The target is procollagen-lysine,2-oxoglutarate 5-dioxygenase 3.

Target sequence: MGRAWHCCQGLSAHCAQDSRLAGGYENVPTVDIHMKQVGYEDQWLQLLRTYVGPMTEKLFPGYHTKTRAVMNFVVRYRPDEQPSLRPHHDSSTFTLNVALNHKGLDYEGGGCRFLRYDCVVSAPRKGWGLLHPGRLTHYHEGLPTTRGTRYIMVSFVDP

Starting nanobody, numbered sequentially along the chain: QVQLQESGGGLVQAGGSLRLSCAASGSTDLILLMGWYRQAPGKQRELVAHSFLDFLTGYADSVKGRFTISRDNAKNTVYLQMNSLKPEDTAVYYCNALQLLPTLRLPQYWGQGTQVTVSS

Co-folded model of the target and the binder:
Amino acid sequence: MGRAWHCCQGLSAHCAQDSRLAGGYENVPTVDIHMKQVGYEDQWLQLLRTYVGPMTEKLFPGYHTKTRAVMNFVVRYRPDEQPSLRPHHDSSTFTLNVALNHKGLDYEGGGCRFLRYDCVVSAPRKGWGLLHPGRLTHYHEGLPTTRGTRYIMVSFVDP
Amino acid sequence: QVQLQESGGGLVQAGGSLRLSCAASGSTDLILLMGWYRQAPGKQRELVAHSFLDFLTGYADSVKGRFTISRDNAKNTVYLQMNSLKPEDTAVYYCNALQLLPTLRLPQYWGQGTQVTVSS
Repeated sequence: MGRAWHCCQGLSAHCAQDSRLAGGYENVPTVDIHMKQVGYEDQWLQLLRTYVGPMTEKLFPGYHTKTRAVMNFVVRYRPDEQPSLRPHHDSSTFTLNVALNHKGLDYEGGGCRFLRYDCVVSAPRKGWGLLHPGRLTHYHEGLPTTRGTRYIMVSFVDP
Repeated sequence: QVQLQESGGGLVQAGGSLRLSCAASGSTDLILLMGWYRQAPGKQRELVAHSFLDFLTGYADSVKGRFTISRDNAKNTVYLQMNSLKPEDTAVYYCNALQLLPTLRLPQYWGQGTQVTVSS
């Protein structure tokens, strides 16, 4: 069983109470390469439709998504390049992050902190994913990669 | 820098089964996706099945339930188990891989193809 999903579903219960987070997001520069640039975006969207579409319908009832990912990219993190990401919202309805290499072997550190609730999700094992809402109460930062090189696949999924 | 070698094609009667294998060799670190495409005479090449790492799989609607992709990341090998074969499955089957390089490039690689022929 190499399939694993981690979801911060519990954090969504508080999003209605903080108007400072309503409707905001920003683009944060990353060192990345997009699936569209390499001609694999349609094939990747097929995988998202198969797995993420049903998952979001079950986890977020009444929120119908066609699983249209507007951005699909691989990100590289290194201590001597871009080790982290400053706090931000994503431009997505849902964001999927999938770990592409091995924490503890290929890199140390990483992970995601959701600032409103001070909730830290450690960088998961290779092949595990984090699915979270992109906006509202899910203001977050990418925690520093402190050694080695970390790769993740990121999809910004719209309804 | 990655070479893909398919095997397992051949002639089979309708209703039969075949198992295709594709082994990647060379500089095989971080092959993110491996998969199978097919091209029948007079048709465009189409995705049949693919595997992200070894756990997310996708299939063309025409083969769902009959074909199963599996992947052995330790051997950088992908397999396509084809059951309940139909004459419509006749095509050249090509292995494909998408690799992540340390230079943050995503080259694609293709095998030479293996012929699958399904007779009535």

All structures here are computed, and the binding outcomes are predictions drawn from them rather than measurements.

Round 1 applies H50Y/L100F to the starting nanobody, the first template. In CDR2, H50 hydrogen-bonds to target Y40 and Q46 and touches Q43 and L47, while CDR3's L100 rests against target V74 and Y151. Predicted binding is sharply reduced, and no reliable pose emerges. Either larger side chain may crowd its site.

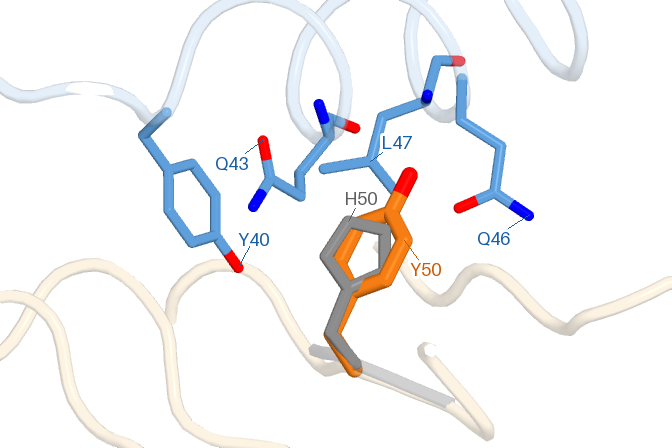
H50Y overlaid on the template's pose near target Y40, Q43, Q46 and L47, with the old side chain gray, the new one orange and target residues blue. Throughout, dashed lines are the polar contacts of just the one model drawn; the text counts only contacts that most of the models share.

Round 2 tries L56V/L106T. L56 in CDR2 contacts target W5 and Y51, and L106 in CDR3 contacts target I33 and V38. The variant is predicted to bind far worse and cannot be placed with confidence. Both replacements are shorter and threonine is polar, so hydrophobic contact is probably lost.

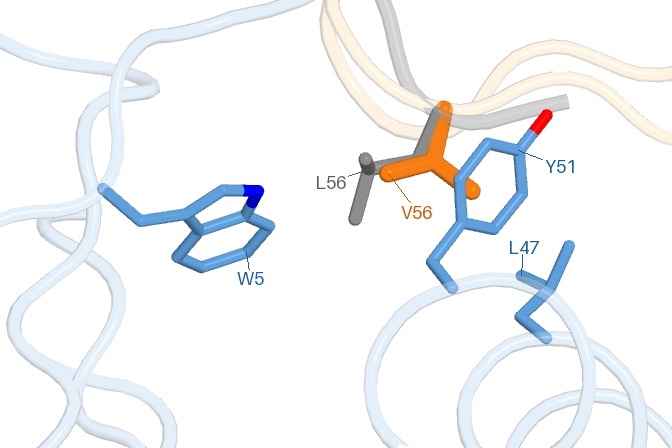
L56V beside target W5, L47 and Y51.

Round 3 makes L30N/L53I. CDR1's L30 lies against target Y151, while CDR2's L53 only grazes target A99, K126 and G127. The pair is expected to enhance affinity and becomes the template. I53 settles against target L100 and K126, N30 just brushes K126, and the binder's P102 gains a backbone hydrogen bond to target Y151. A snugger isoleucine may explain the gain, though neither mutation is tested alone.

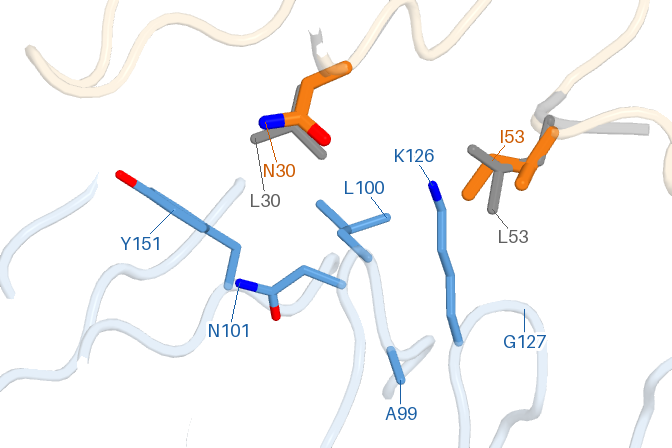
L53I and L30N among target A99, L100, K126, G127 and Y151.

Round 4 tests L33I/L106F, where CDR1's L33 touches target Y40 and L106 touches target I33 and V38. Predicted binding is improved, and both mutations are carried forward. The binder's I33 stays on target Y40, F106 spans target M35, V38 and V74, and binder L56 picks up target L47. The ring plausibly covers this hydrophobic patch better, although the isoleucine may also contribute.

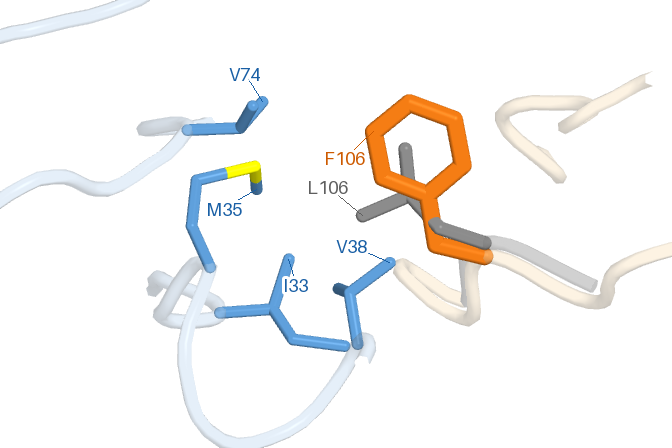
L106F with target I33, M35, V38 and V74.

Round 5 brings F52M/P102F. CDR2's F52 sits among target W44, L47, L100 and M153, and the backbone of CDR3's P102 hydrogen-bonds to target R76 and R78. The predicted effect is negative, so the template stays. M52 loses target L100, and F102 trades the R78 bond for one to Y151. Methionine may fill the site less fully, and removing proline may loosen the loop.

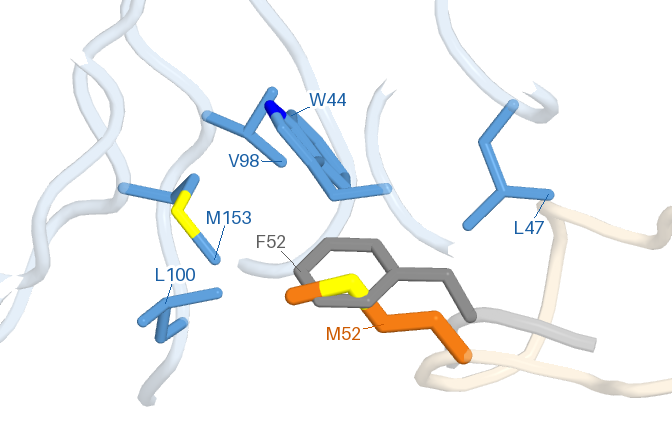
M52 replacing F52 among target W44, L47, V98, L100 and M153.

Round 6 combines L56R/L100W/R105L. Binder L56 contacts target L47 and Y51, binder L100 contacts target V74 and Y151, and CDR3's R105 hardly reaches target I33. The set is expected to reduce affinity greatly, and yields no dependable pose. A charge in a hydrophobic site and an oversized tryptophan are both plausible causes.

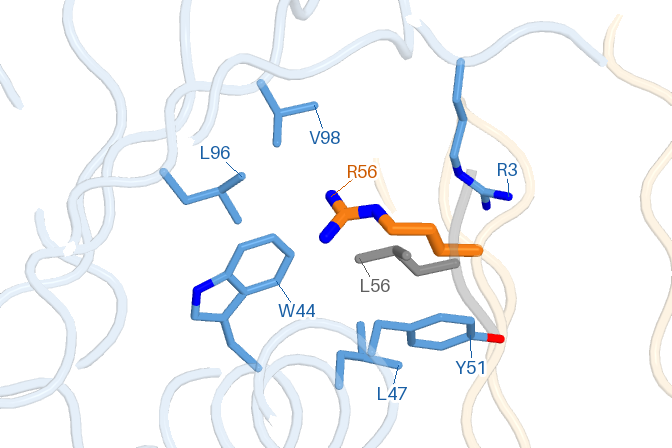
L56R overlaid on the template's pose near target W44, L47, Y51 and V98.

Round 7 introduces L32F/L98E/P102R. CDR1's L32 touches target L100, CDR3's L98 touches target Y40, and P102 makes its backbone bonds to target R76 and R78. This variant is predicted to bind much worse, with its placement uncertain. Glutamate puts a charge at a nonpolar contact, arginine may be repelled by the target's arginines, and phenylalanine may be too large.

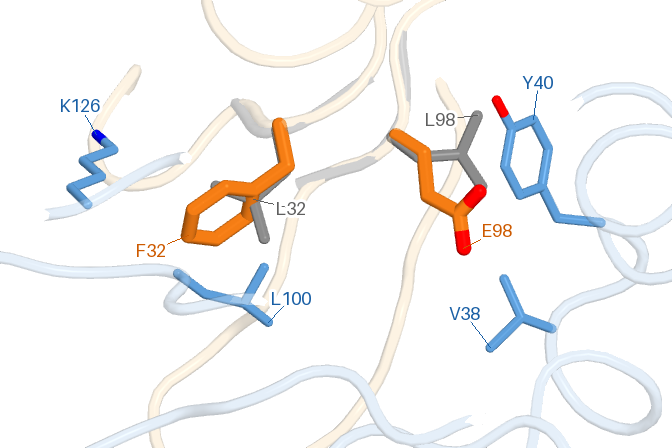
L32F and L98E overlaid on the template's pose near target V38, Y40, L100 and K126.

Round 8 is H50I/G58S. H50 hydrogen-bonds to target Y40 and Q46, while G58 in CDR2 skims target Q46 and L47. The predicted effect is strongly negative. I50 keeps contact with target Q43 and L47 but cannot make histidine's hydrogen bonds. New bonds from S58 to target Q46 and T50, and from binder N96 to target Y40, apparently fail to compensate, and several hydrophobic contacts elsewhere shift.

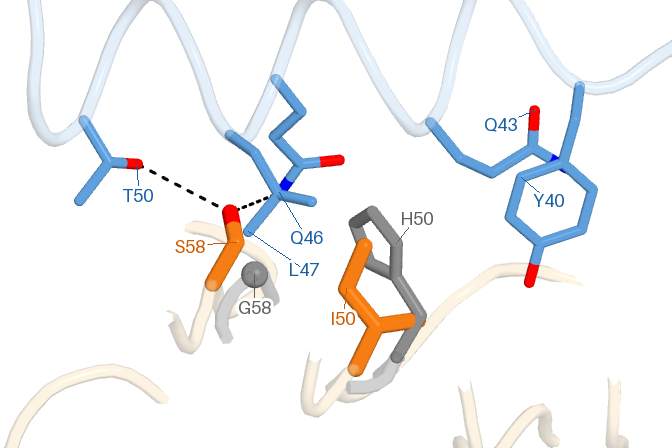
H50I and G58S with target Y40, Q43, Q46, L47 and T50.

Round 9 makes P102Y/L104Y in CDR3. P102 bonds to target R76 and R78, and L104 nestles among target V31, D32, I33, R76 and Y151. Predicted binding is greatly reduced. Y104 keeps those neighbors and adds hydrogen bonds to the backbone of target V31, I33 and V74. However, Y102 bonds to target Y151 instead of the arginines, binder L100 leaves target V74, and F106 swaps target M35 for I33. Two new rings may unsettle the loop.

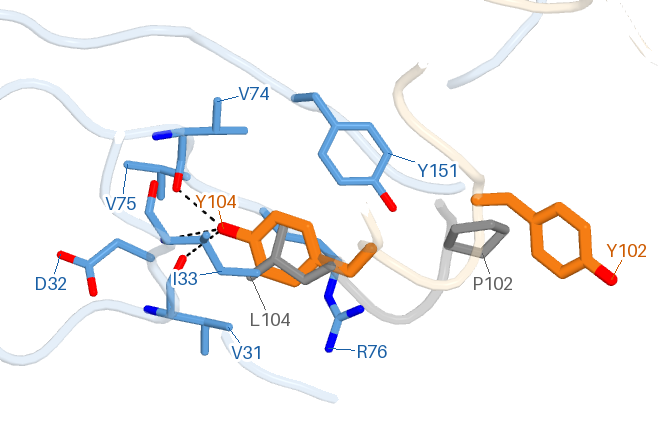
L104Y and P102Y near target V31, D32, I33, V74, R76 and Y151.

Round 10 tries L32W/L104A, changing the binder leucine beside target L100 and the one between target V31, D32, I33, R76 and Y151. The design is predicted to bind far worse. W32 adds target Y151, but A104 retains only target I33, and binder L100 loses target V74. The vacated space probably costs something, and tryptophan's bulk may too.

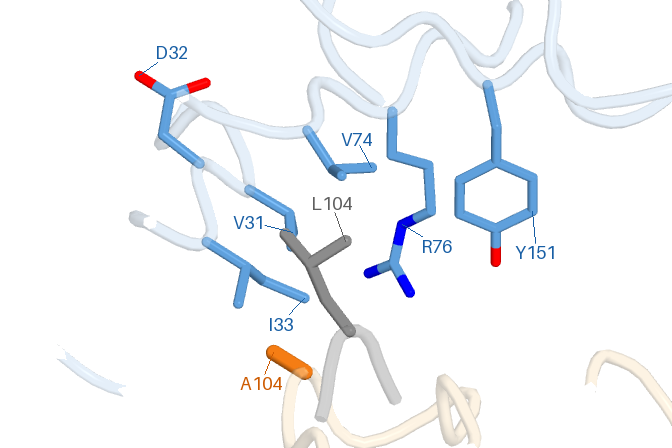
L104A with target V31, D32, I33, R76 and Y151.

Round 11 tests I33M/T57Y. Binder I33 touches target Y40, and CDR2's T57 hydrogen-bonds through its backbone to target Y51. Predicted binding is essentially unchanged, and the template is kept. Both interactions survive, with some reshuffling elsewhere. Methionine is still hydrophobic, and a backbone bond needs no particular side chain, which likely explains the tolerance.

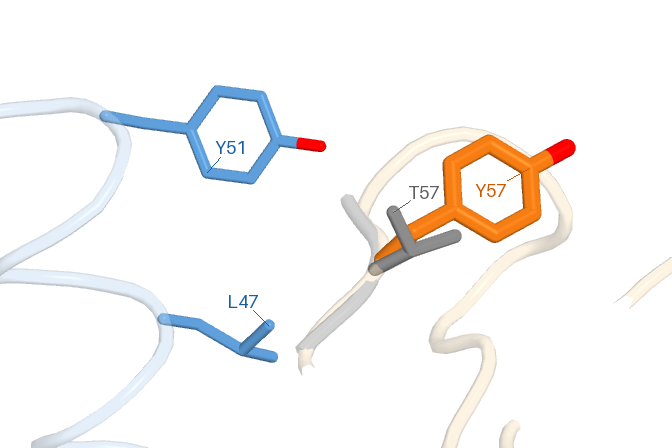
T57Y beside target L47 and Y51.

Round 12 applies H50Y/L104R/Q108N. H50 bonds to target Y40 and Q46, L104 occupies its site by target I33 and Y151, and CDR3's Q108 hydrogen-bonds to the backbone of target V38. These mutations are expected to reduce affinity sharply. The pose shifts: R104 lands on target P29 and T30, Y50 touches only target Y40, and N108 has no lasting partner. Framework Y37 also loses its bond to target Q43. Disturbing several anchors together probably dislodges the binder.

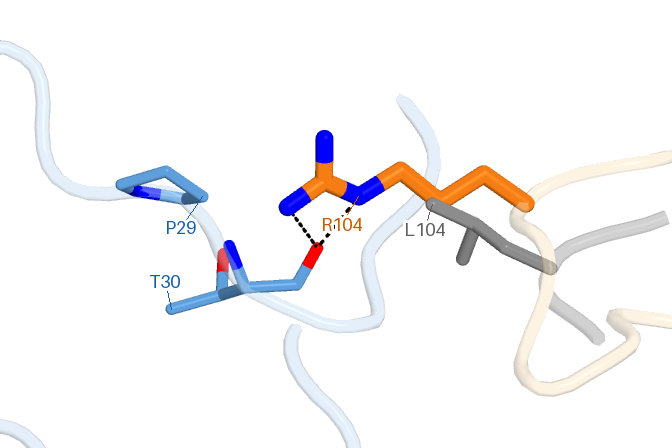
L104R near target P29 and T30, with the old binder overlaid on the new pose.

Round 13 pairs Y59I/L104G. CDR2's Y59 makes a backbone hydrogen bond to target Q46, and L104 lies among target V31, D32, I33, R76 and Y151. The variant is predicted to bind worse. I59 preserves its bond, while G104 exchanges all of leucine's packing for a backbone bond to target Y151, and P102 loses target R76. New bonds from binder N30 to target K126 and the backbone of target L100 may soften the loss.

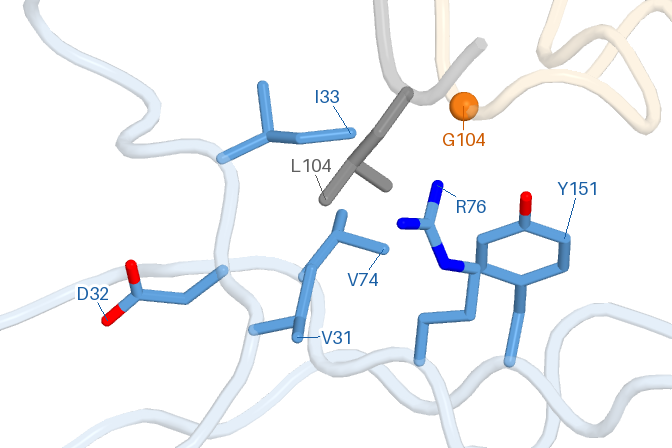
L104G with target V31, D32, I33, R76 and Y151.

Round 14 makes Y59F/L100K, altering the binder residue whose backbone bonds to target Q46 and the leucine against target V74 and Y151. The predicted effect is heavily negative. F59 keeps its bond, but K100 retains only Y151, and the bonds from H50 to target Q46 and from Q108 to target V38 disappear. Lysine's charge at a hydrophobic contact is the likelier cause.

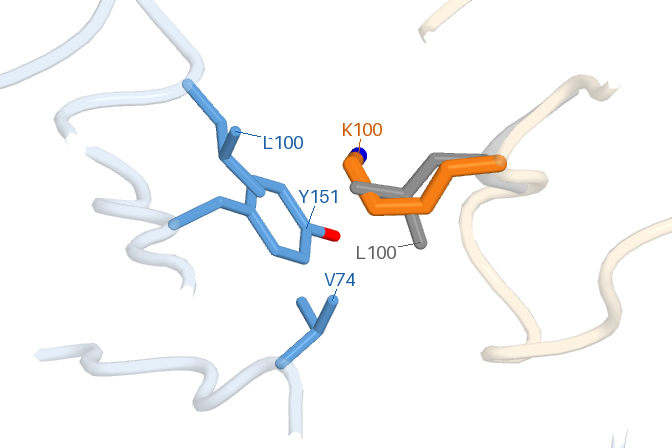
L100K near target V74, L100 and Y151.

Round 15 combines I33L/L100P/L104V. Binder I33 meets target Y40, binder L100 meets target V74 and Y151, and L104 lies by target I33, R76 and Y151. Predicted binding is much reduced, and no trustworthy pose is found. Leucine at 33 was compatible with the starting pose, so suspicion falls on the two shortened CDR3 side chains and proline's backbone constraint.

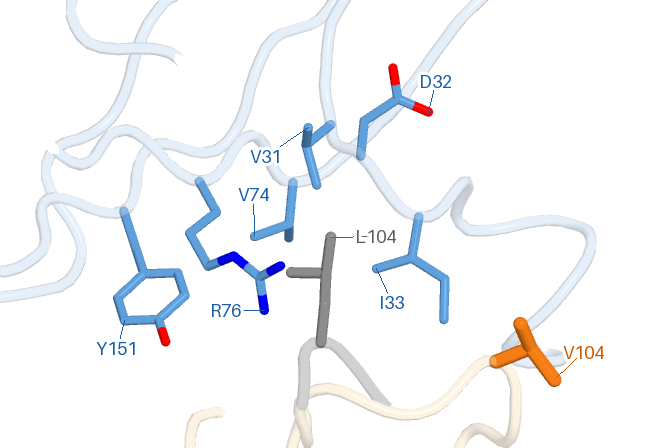
L104V overlaid on the template's pose near target V31, D32, I33, R76 and Y151.

Round 16 introduces L32I/F55V/T57W. L32 touches target L100, CDR2's F55 rests on target G127, and T57's backbone bonds to target Y51. The combination is expected to enhance affinity and becomes the template. All three positions keep the same partners, so their contacts do not explain the gain or single out a mutation.

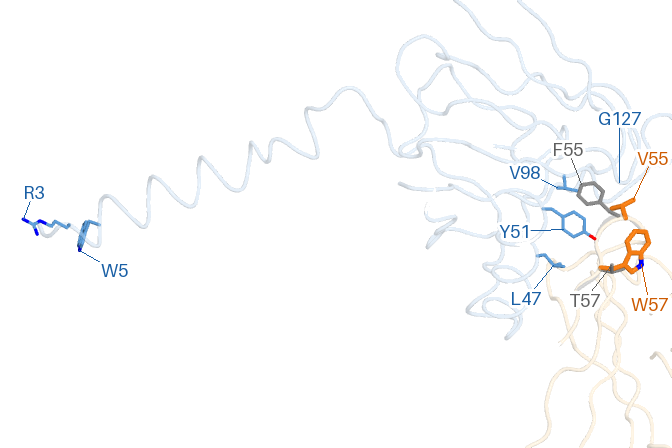
F55V and T57W near target R3, W5, L47, Y51 and G127.

The best design carries L30N/L32I/L33I/L53I/F55V/T57W/L106F and is predicted to bind far better than the start, with a confidently modelled interface.

Its sequence: QVQLQESGGGLVQAGGSLRLSCAASGSTDNIIIMGWYRQAPGKQRELVAHSFIDVLWGYADSVKGRFTISRDNAKNTVYLQMNSLKPEDTAVYYCNALQLLPTLRFPQYWGQGTQVTVSS

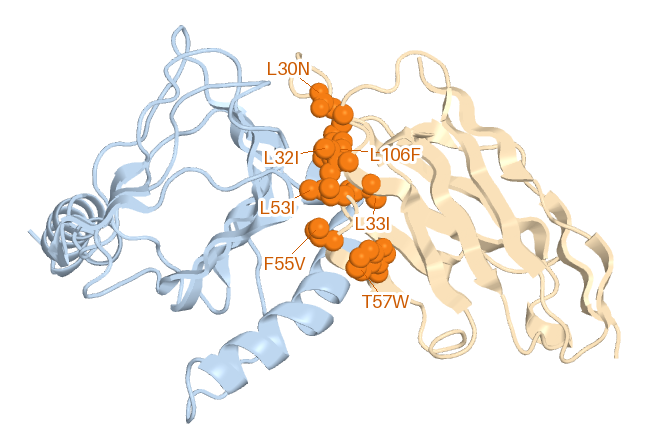
The whole final complex, with the target pale blue, the binder pale orange and side chains that differ from the start as orange spheres.

Because mutations come in groups, preferences at single positions are inferences. The predictions favor a largely hydrophobic binding surface with closely matched side-chain sizes. In CDR3, that means leucine at 98 against target Y40, at 100 against target V74 and Y151, and at 104 between target I33, R76 and Y151, with phenylalanine at 106 over target M35, V38 and V74. In CDR2, they favor F52 and L56 around target W44 and L47. Isoleucine suits binder positions 32 and 53, beside target L100, and position 33, beside target Y40.

The favored polar anchors are binder H50 to target Y40 and Q46, Y37 to target Q43, Q108 to the backbone of target V38, and the backbone of P102 to target R76 and R78. Binder positions 57 and 59 bond through their backbones, and 57 accepts large aromatics.

The predictions argue against charges at binder positions 56, 98, 100 and 104, aromatics at 32, and replacing H50, L100, P102 or L104. Extra hydrogen bonds do not reliably improve predicted binding when existing contacts are given up for them.